# Fitting a minibinder to SigX

How does a small protein grip a surface that is both greasy and charged? That was the problem posed by this largely helical site on SigX, an RNA polymerase sigma factor from Eubacteriales. Its phenylalanines and leucines lay beside lysine, arginine and glutamate, so a binder had to cover hydrocarbon while leaving charges with water or a partner.

The target: MESAILVAKNATKEQQSRINIDASVFKEIYETYYQRVYNYISYRINNHHDTGDLVSQVFERVIQKYNTYDPKRSVFEAWLIGIARNAVNDYLRTKKNFNISLDYVIGLISGSNQPEEVIVINENNASLVKALAKLSEKERHVIALKFAAELKNTDIAEVMGISDSNVGVILFRSLKKLRKELEKEAQ

The starting binder, 64 residues long: SKAEYWKEREKRVLKQLDKESKEILEALKGYSPRLVEQTKKQLEEQRKQLIEDFKLKRKPFEKN

The two are predicted to dock like this:
């Protein structure tokens, strides 16, 4: 975070016109939401190196777009995760993405941002990752919004552009699928 | 009656929901306690919403 603020202070005239947030406000946002954004992105993509780059892109977009945030239209968490969703979707359009969920599993179990060593050691983690890979991208996405980004169902509905009742239905179906796949792994 | 139909339908759906909720939570117990607790809260909220939905479906047919 300090690097982004220092870059803004030393930026060229053109770069400074893209900075639309007070530095102390941005620092508070970054410290409050870095972990949720990281976890959301790591659950959506299967590449630790690119996760960090995408996190940086998200907060750069916050610097540029904060003046467009309208609290009458959404809670800040939903607006921020919407930016993260767009960054992930842009990334996925240019890359193959078959199994995003290794970091998702580790985030569920450990709450850690640096998780990859744990999966190899714990067979229950491996079976959870395998089960999650059987879900559709939409099902994994709603799970990531609920359990990684910790959004309320009403906020998930806003991010995905669907009704609150659809969020609950998709979550319930996704959990039923997850249970069935976990039972296959335990046999 | 149509009100009785929806009341009996609700009982069957809730019984099935409760069964499936137990199975989901049991399958998750070997993993993260945080995931289990979050899932329990979500399933309880889904149950509440379903009761309310059935209440609305019965309302036009309940006299008095």

Every structure here was computed, and every change in binding reflects a model's assessment of the interface, with nothing measured. Each step altered the best design so far and was compared with it. Substituted residues always belong to the binder, and the residues they touch belong to the target.

## Step 1: E20D and S32P

We began with E20, on the binder's first helix, which lay against the target's F172 and K176 and formed a salt bridge with that lysine. S32, in a loop, touched I109.

With E20D and S32P, predicted affinity fell sharply, and the binder could not be placed reliably. Aspartate keeps the charge but shortens the reach, while proline restricts the backbone. Either could have mattered.

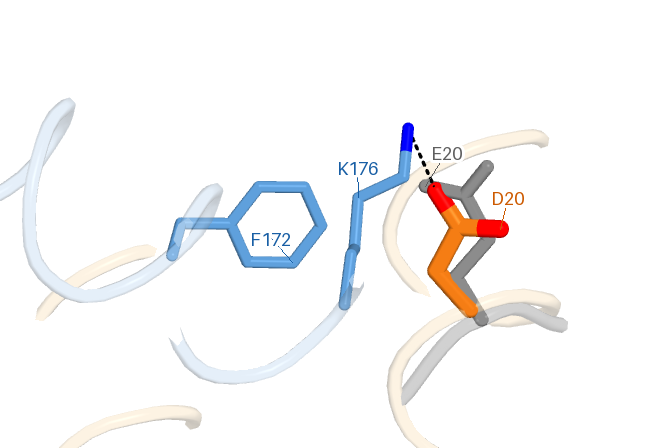
E20D beside the target's F172 and K176, with the old side chain gray, the new one orange and target residues blue. Only one of the repeated predictions is pictured each time, with dashes for its possible hydrogen bonds; only those that persist from model to model count as bonds in the text.

## Step 2: E23Q and Q38R

E23, on the first helix, formed a salt bridge with the target's R179. Q38, on the second, rested against F147.

The variant with E23Q and Q38R ranked worse. Q23 still touched R179 but could not pair charges with it, and R38 reached both F147 and E150. Losing the salt bridge may have outweighed the added contact.

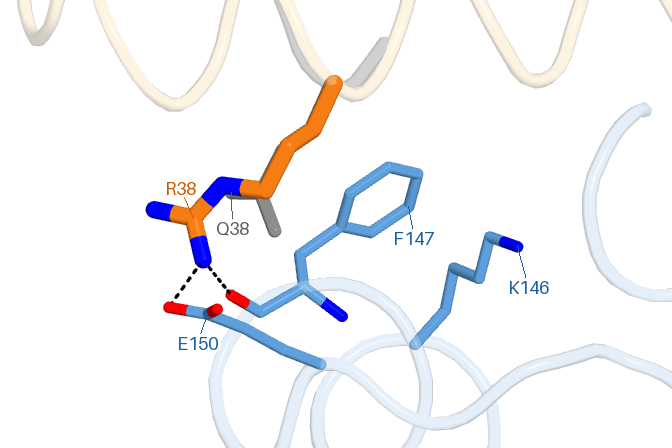
Q38R with the target's K146, F147 and E150.

## Step 3: E20D, A27D, Q38R and Q42L

Here E20D and Q38R returned, joined by A27D and Q42L. E20 had paired with K176, A27 touched R179, Q38 met F147, and Q42 lay against L171 while hydrogen-bonding to N153.

The combination was predicted to be strongly deleterious, with no dependable binding arrangement. Aspartate is poor at forming helices, so adding two to the first helix may have been costly.

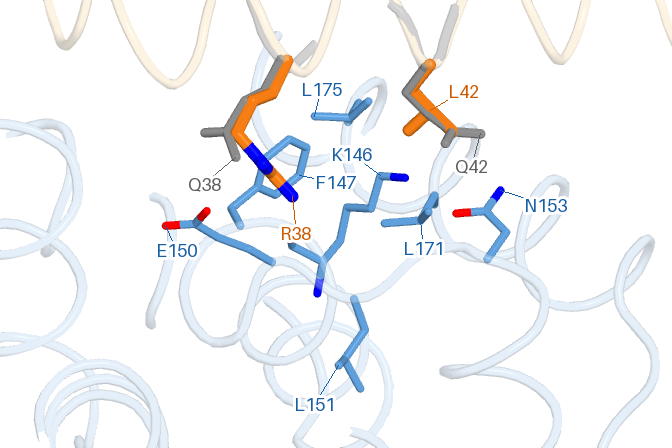
Q38R and Q42L laid onto the earlier design's pose, near target residues including F147, E150, N153 and L171.

## Step 4: E20P and R34Y

Next, E20P replaced the partner of K176. R34Y replaced a second-helix arginine that had a salt bridge to E150 and a hydrogen bond to the backbone of F147.

Predicted affinity dropped steeply, and the model found no convincing complex. Neither replacement could make a salt bridge, and proline probably disrupted the first helix too.

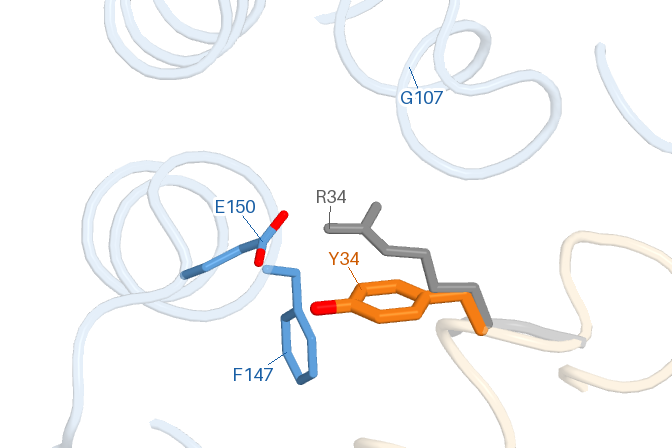
R34Y overlaid on the earlier design's pose, with the target's G107, F147 and E150.

## Step 5: E20D, A27L, L28M and R34K

E20D and R34K kept the charges that had paired with K176 and E150. A27L enlarged the residue against R179, and L28M altered one that only grazed L178 and L182.

This set ranked far worse, and its position on the target was uncertain. E20D had now appeared repeatedly in poor variants, which cast suspicion on the shorter side chain, although it never appeared alone.

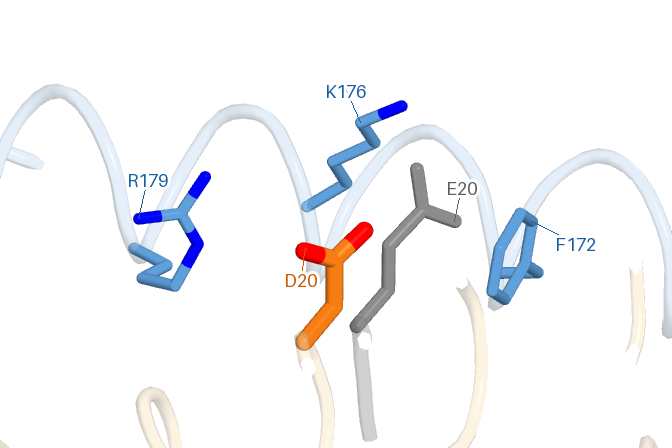
E20D with the target's F172, K176 and R179.

## Step 6: L17I, Y31K, R34Q and L43F

The binder's L17 and L43 both touched the target's F172. Y31 lay against N124, L128 and L182 and hydrogen-bonded to S127, while R34 held E150 and the F147 backbone.

Together, L17I, Y31K, R34Q and L43F were predicted to be harmful. I17 and F43 still met F172, and F43 also reached L175. But K31 kept only the bond to S127, Q34 scarcely reached its partners, and the binder's E23 lost its salt bridge. Giving up the tyrosine's cover over the leucines was one plausible cost.

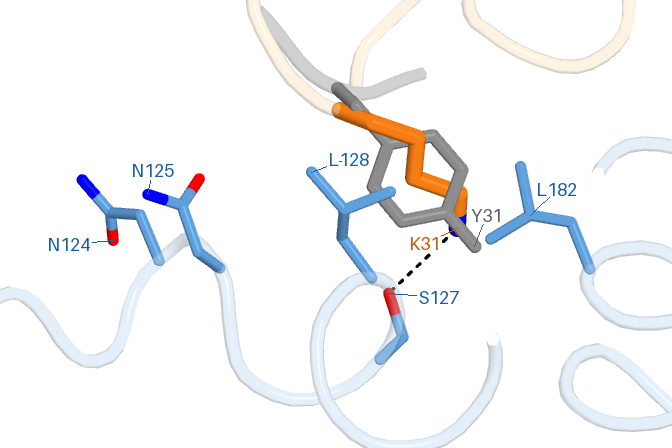
Y31K among the target's N124, N125, S127, L128 and L182.

## Step 7: L17F and A27V

Both L17F and A27V enlarged hydrophobic residues on the first helix, where L17 had met F172 and A27 had met R179.

Predicted affinity rose, and this became the best design so far. F17 stayed against F172, while V27 spread across R179, L182 and E183. Charged side chains have hydrocarbon stems, and valine may have filled space alongside them. The new aromatic pairing could also have contributed.

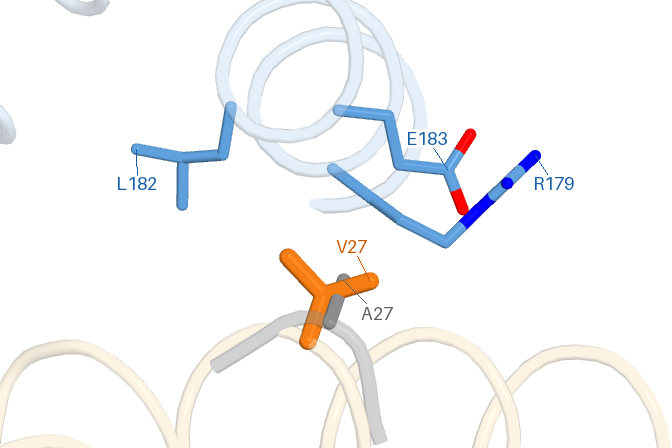
A27V with the target's R179, L182 and E183.

## Step 8: L28Q and Q38E

In this new background, L28 brushed L182, and Q38 both leaned on F147 and hydrogen-bonded to its backbone.

The pair L28Q and Q38E was predicted to be very harmful and gave no trustworthy pose. Glutamate lacks glutamine's hydrogen-bond donor and would put negative charge near the target's E150. A polar residue at 28 might also have loosened the binder's own packing.

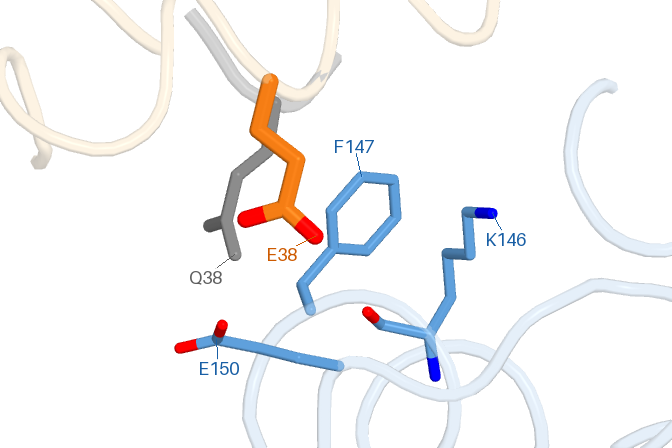
Q38E laid onto the earlier design's pose, beside the target's K146, F147 and E150.

## Step 9: E23F and Q46E

By now E23 made only glancing contact with R179. Q46, on the second helix, sat against G168.

With E23F and Q46E, the design ranked much worse and had no well-defined placement. Glycine leaves the target's backbone exposed, and pressing a carboxylate against it may have been costly, though the phenylalanine could equally have been responsible.

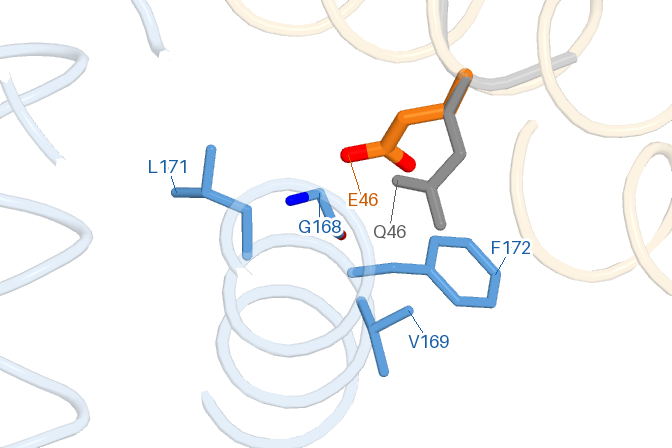
Q46E overlaid on the earlier design's pose, with the target's G168, V169, L171 and F172.

## Step 10: I24R and L43W

I24 nestled among the target's F172, L175, K176 and R179, and L43 met F172 from the binder's other helix.

I24R with L43W sent predicted affinity far down, leaving the complex uncertain. Arginine would bring positive charge into a greasy spot bordered by basic residues, and tryptophan might have crowded it further.

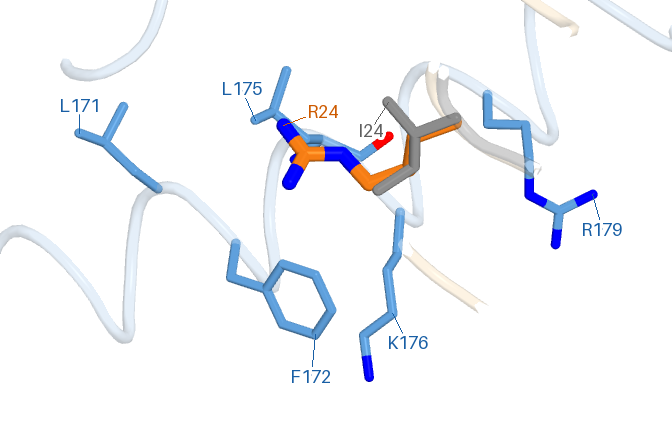
I24R laid onto the earlier design's pose, among the target's L171, F172, L175, K176 and R179.

## Step 11: Y31V and Q38L

Y31 now touched N124 and L182 and hydrogen-bonded to the latter's backbone. Q38 had its own backbone bond, to F147.

Y31V with Q38L was predicted to be neutral, and the best design so far stayed in place. V31 lay against L128 and L182, and L38 against F147 and E150. Nonpolar packing may have compensated for the lost hydrogen bonds.

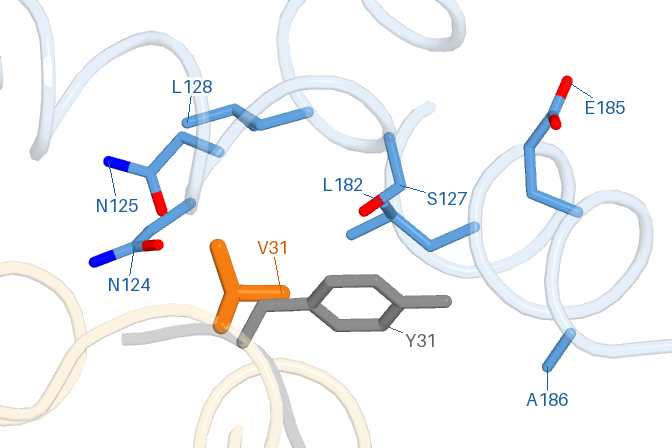
Y31V with nearby target residues, including N124, S127, L128 and L182.

## Step 12: R34K and T39A

On the second helix, R34 had shifted to a salt bridge with the target's E123, and T39 touched L175.

R34K and T39A were predicted to be beneficial, and both were carried forward. K34 paired with E150, while A39 only skimmed F147. The contacts did not clearly explain the gain, though alanine favors a helix more than threonine does.

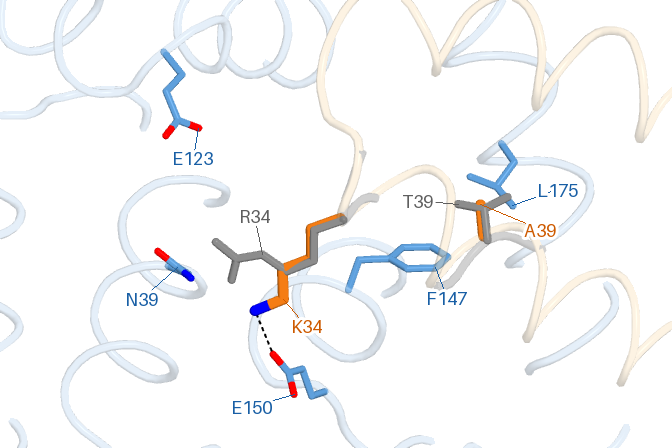
R34K and T39A with the target's N39, E123, F147, E150 and L175.

## Step 13: I24M and E45D

I24M changed the residue seated among F172, L175, K176 and R179. E45D shortened a second-helix residue that had only faint contact with K146 and N153.

Predicted affinity fell a long way. Yet M24 kept the same neighbors, and D45 merely lost its marginal contacts, so these explained little. Methionine's flexibility or aspartate's weaker helix preference may have been involved.

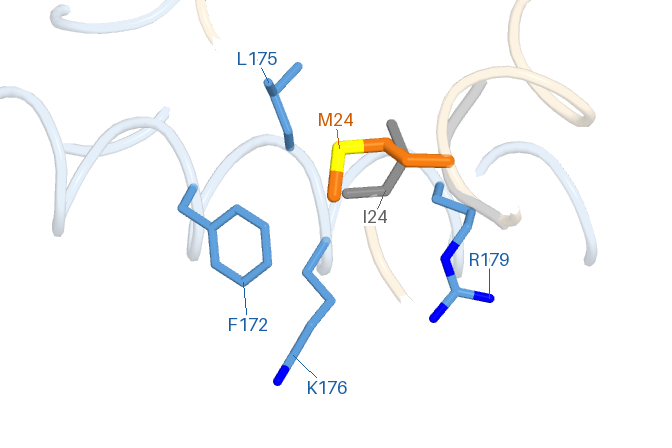
I24M among the target's F172, L175, K176 and R179.

## Step 14: K34I, Q38R, Q42F and Q46Y

These substitutions ran along the second helix. K34 had paired with E150, Q38 had bonded to the F147 backbone, and Q46 had touched G168. Q42 had met K146, F147 and L171 and hydrogen-bonded to N153.

The variant with K34I, Q38R, Q42F and Q46Y ranked better and became the best design so far. I34 had no lasting contact, but R38 took over the E150 salt bridge and kept the backbone bond. F42 spread over K146, F147, G168, L171, F172 and L175, and Y46 covered G168 and F172. The rings probably helped by burying hydrophobic surface, though no substitution could be credited alone.

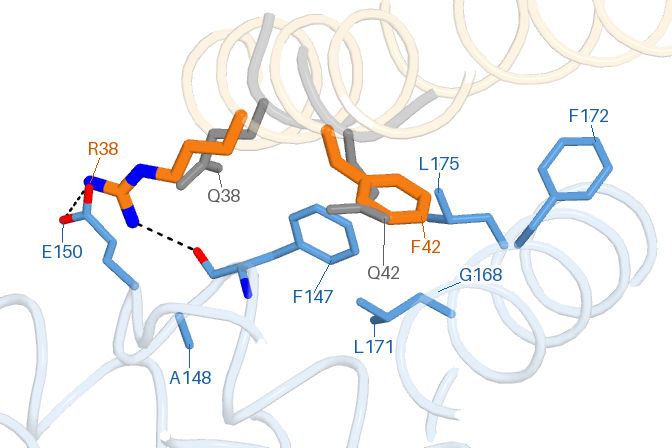
Q42F and Q38R with target residues including F147, E150, L171, F172 and L175.

## Step 15: I24V and L35K

I24V trimmed the side chain against F172, L175, K176 and R179. L35K put a charge on the second helix where leucine had touched L128 and F147.

The pair was predicted to be deleterious. V24 no longer reached F172, and K35 traded its hydrophobic contacts for a hydrogen bond to the target's Y43. The binder's R38 also moved near the like charge of K146. Poorer nonpolar packing was a likely cause.

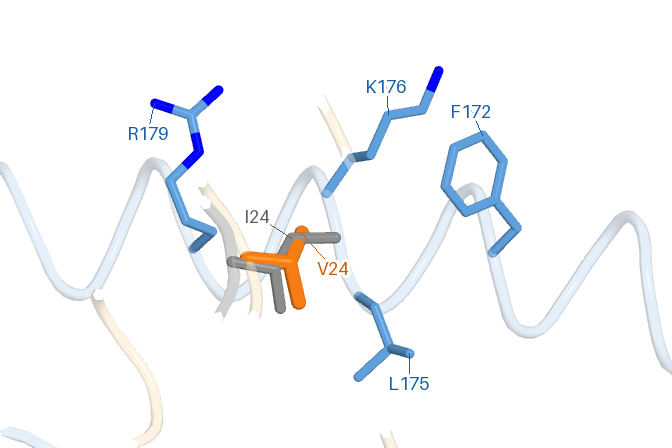
I24V with the target's F172, L175, K176 and R179.

## Step 16: F17W, E20L, L35M and Y46L

F17, E20 and Y46 all touched the target's F172, with E20 also pairing with K176 and Y46 covering G168. L35 met L128 and F147.

With F17W, E20L, L35M and Y46L, predicted affinity fell heavily, and no reliable arrangement emerged. Removing the salt bridge while reshaping the packing around F172 may have been too disruptive.

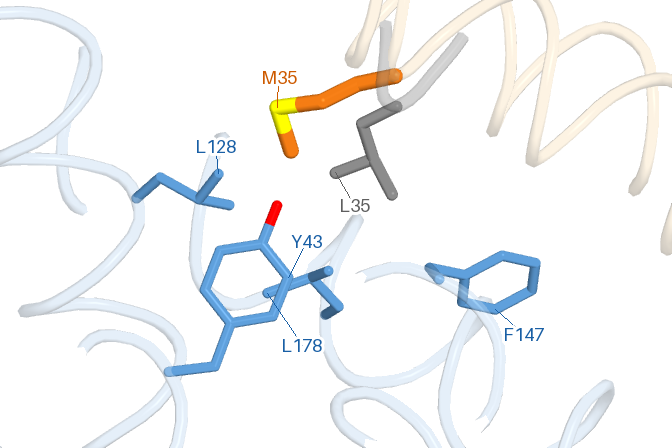
L35M laid onto the earlier design's pose, with the target's Y43, L128, F147 and L178.

## What SigX wants from a binder

The overall best came from step 14: SKAEYWKEREKRVLKQFDKESKEILEVLKGYSPILVERAKKFLEEYRKQLIEDFKLKRKPFEKN

It carried L17F, A27V, R34I, Q38R, T39A, Q42F and Q46Y, ranked far better than the start, and had a confidently predicted interface.

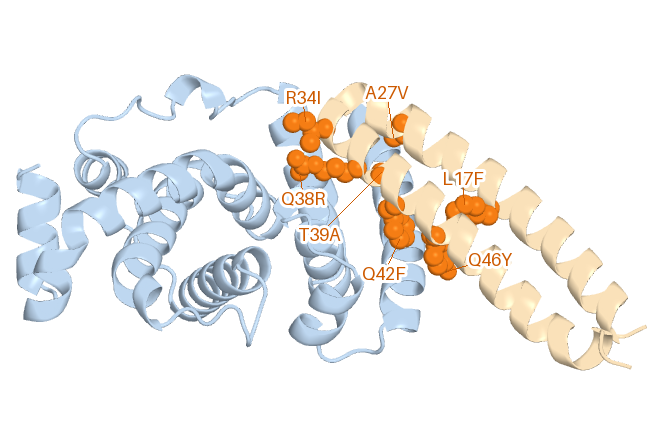
The whole final complex, with the target pale blue, the binder pale orange and side chains that differ from the start as orange spheres.

Since substitutions always came in groups, the preferences at single positions remain inferences. The predictions favored a hydrophobic center around the target's F172, with aromatic residues at binder positions 17, 42 and 46, isoleucine at 24 and leucine at 43. Beyond it, they favored valine at 27 beside R179, leucine at 35 against L128 and F147, and tyrosine at 31 against L182, where valine also appeared tolerable.

At the edges, they favored long charged side chains: the binder's E20 reaching the target's K176, and the binder's R38 reaching the target's E150. With R38 in place, position 34 appeared not to need a charge.

The predictions argued against variants that replaced E20 or I24, enlarged L43, put positive charge at 31 or 35, introduced acids at 27, 38 or 46, or placed proline within a helix.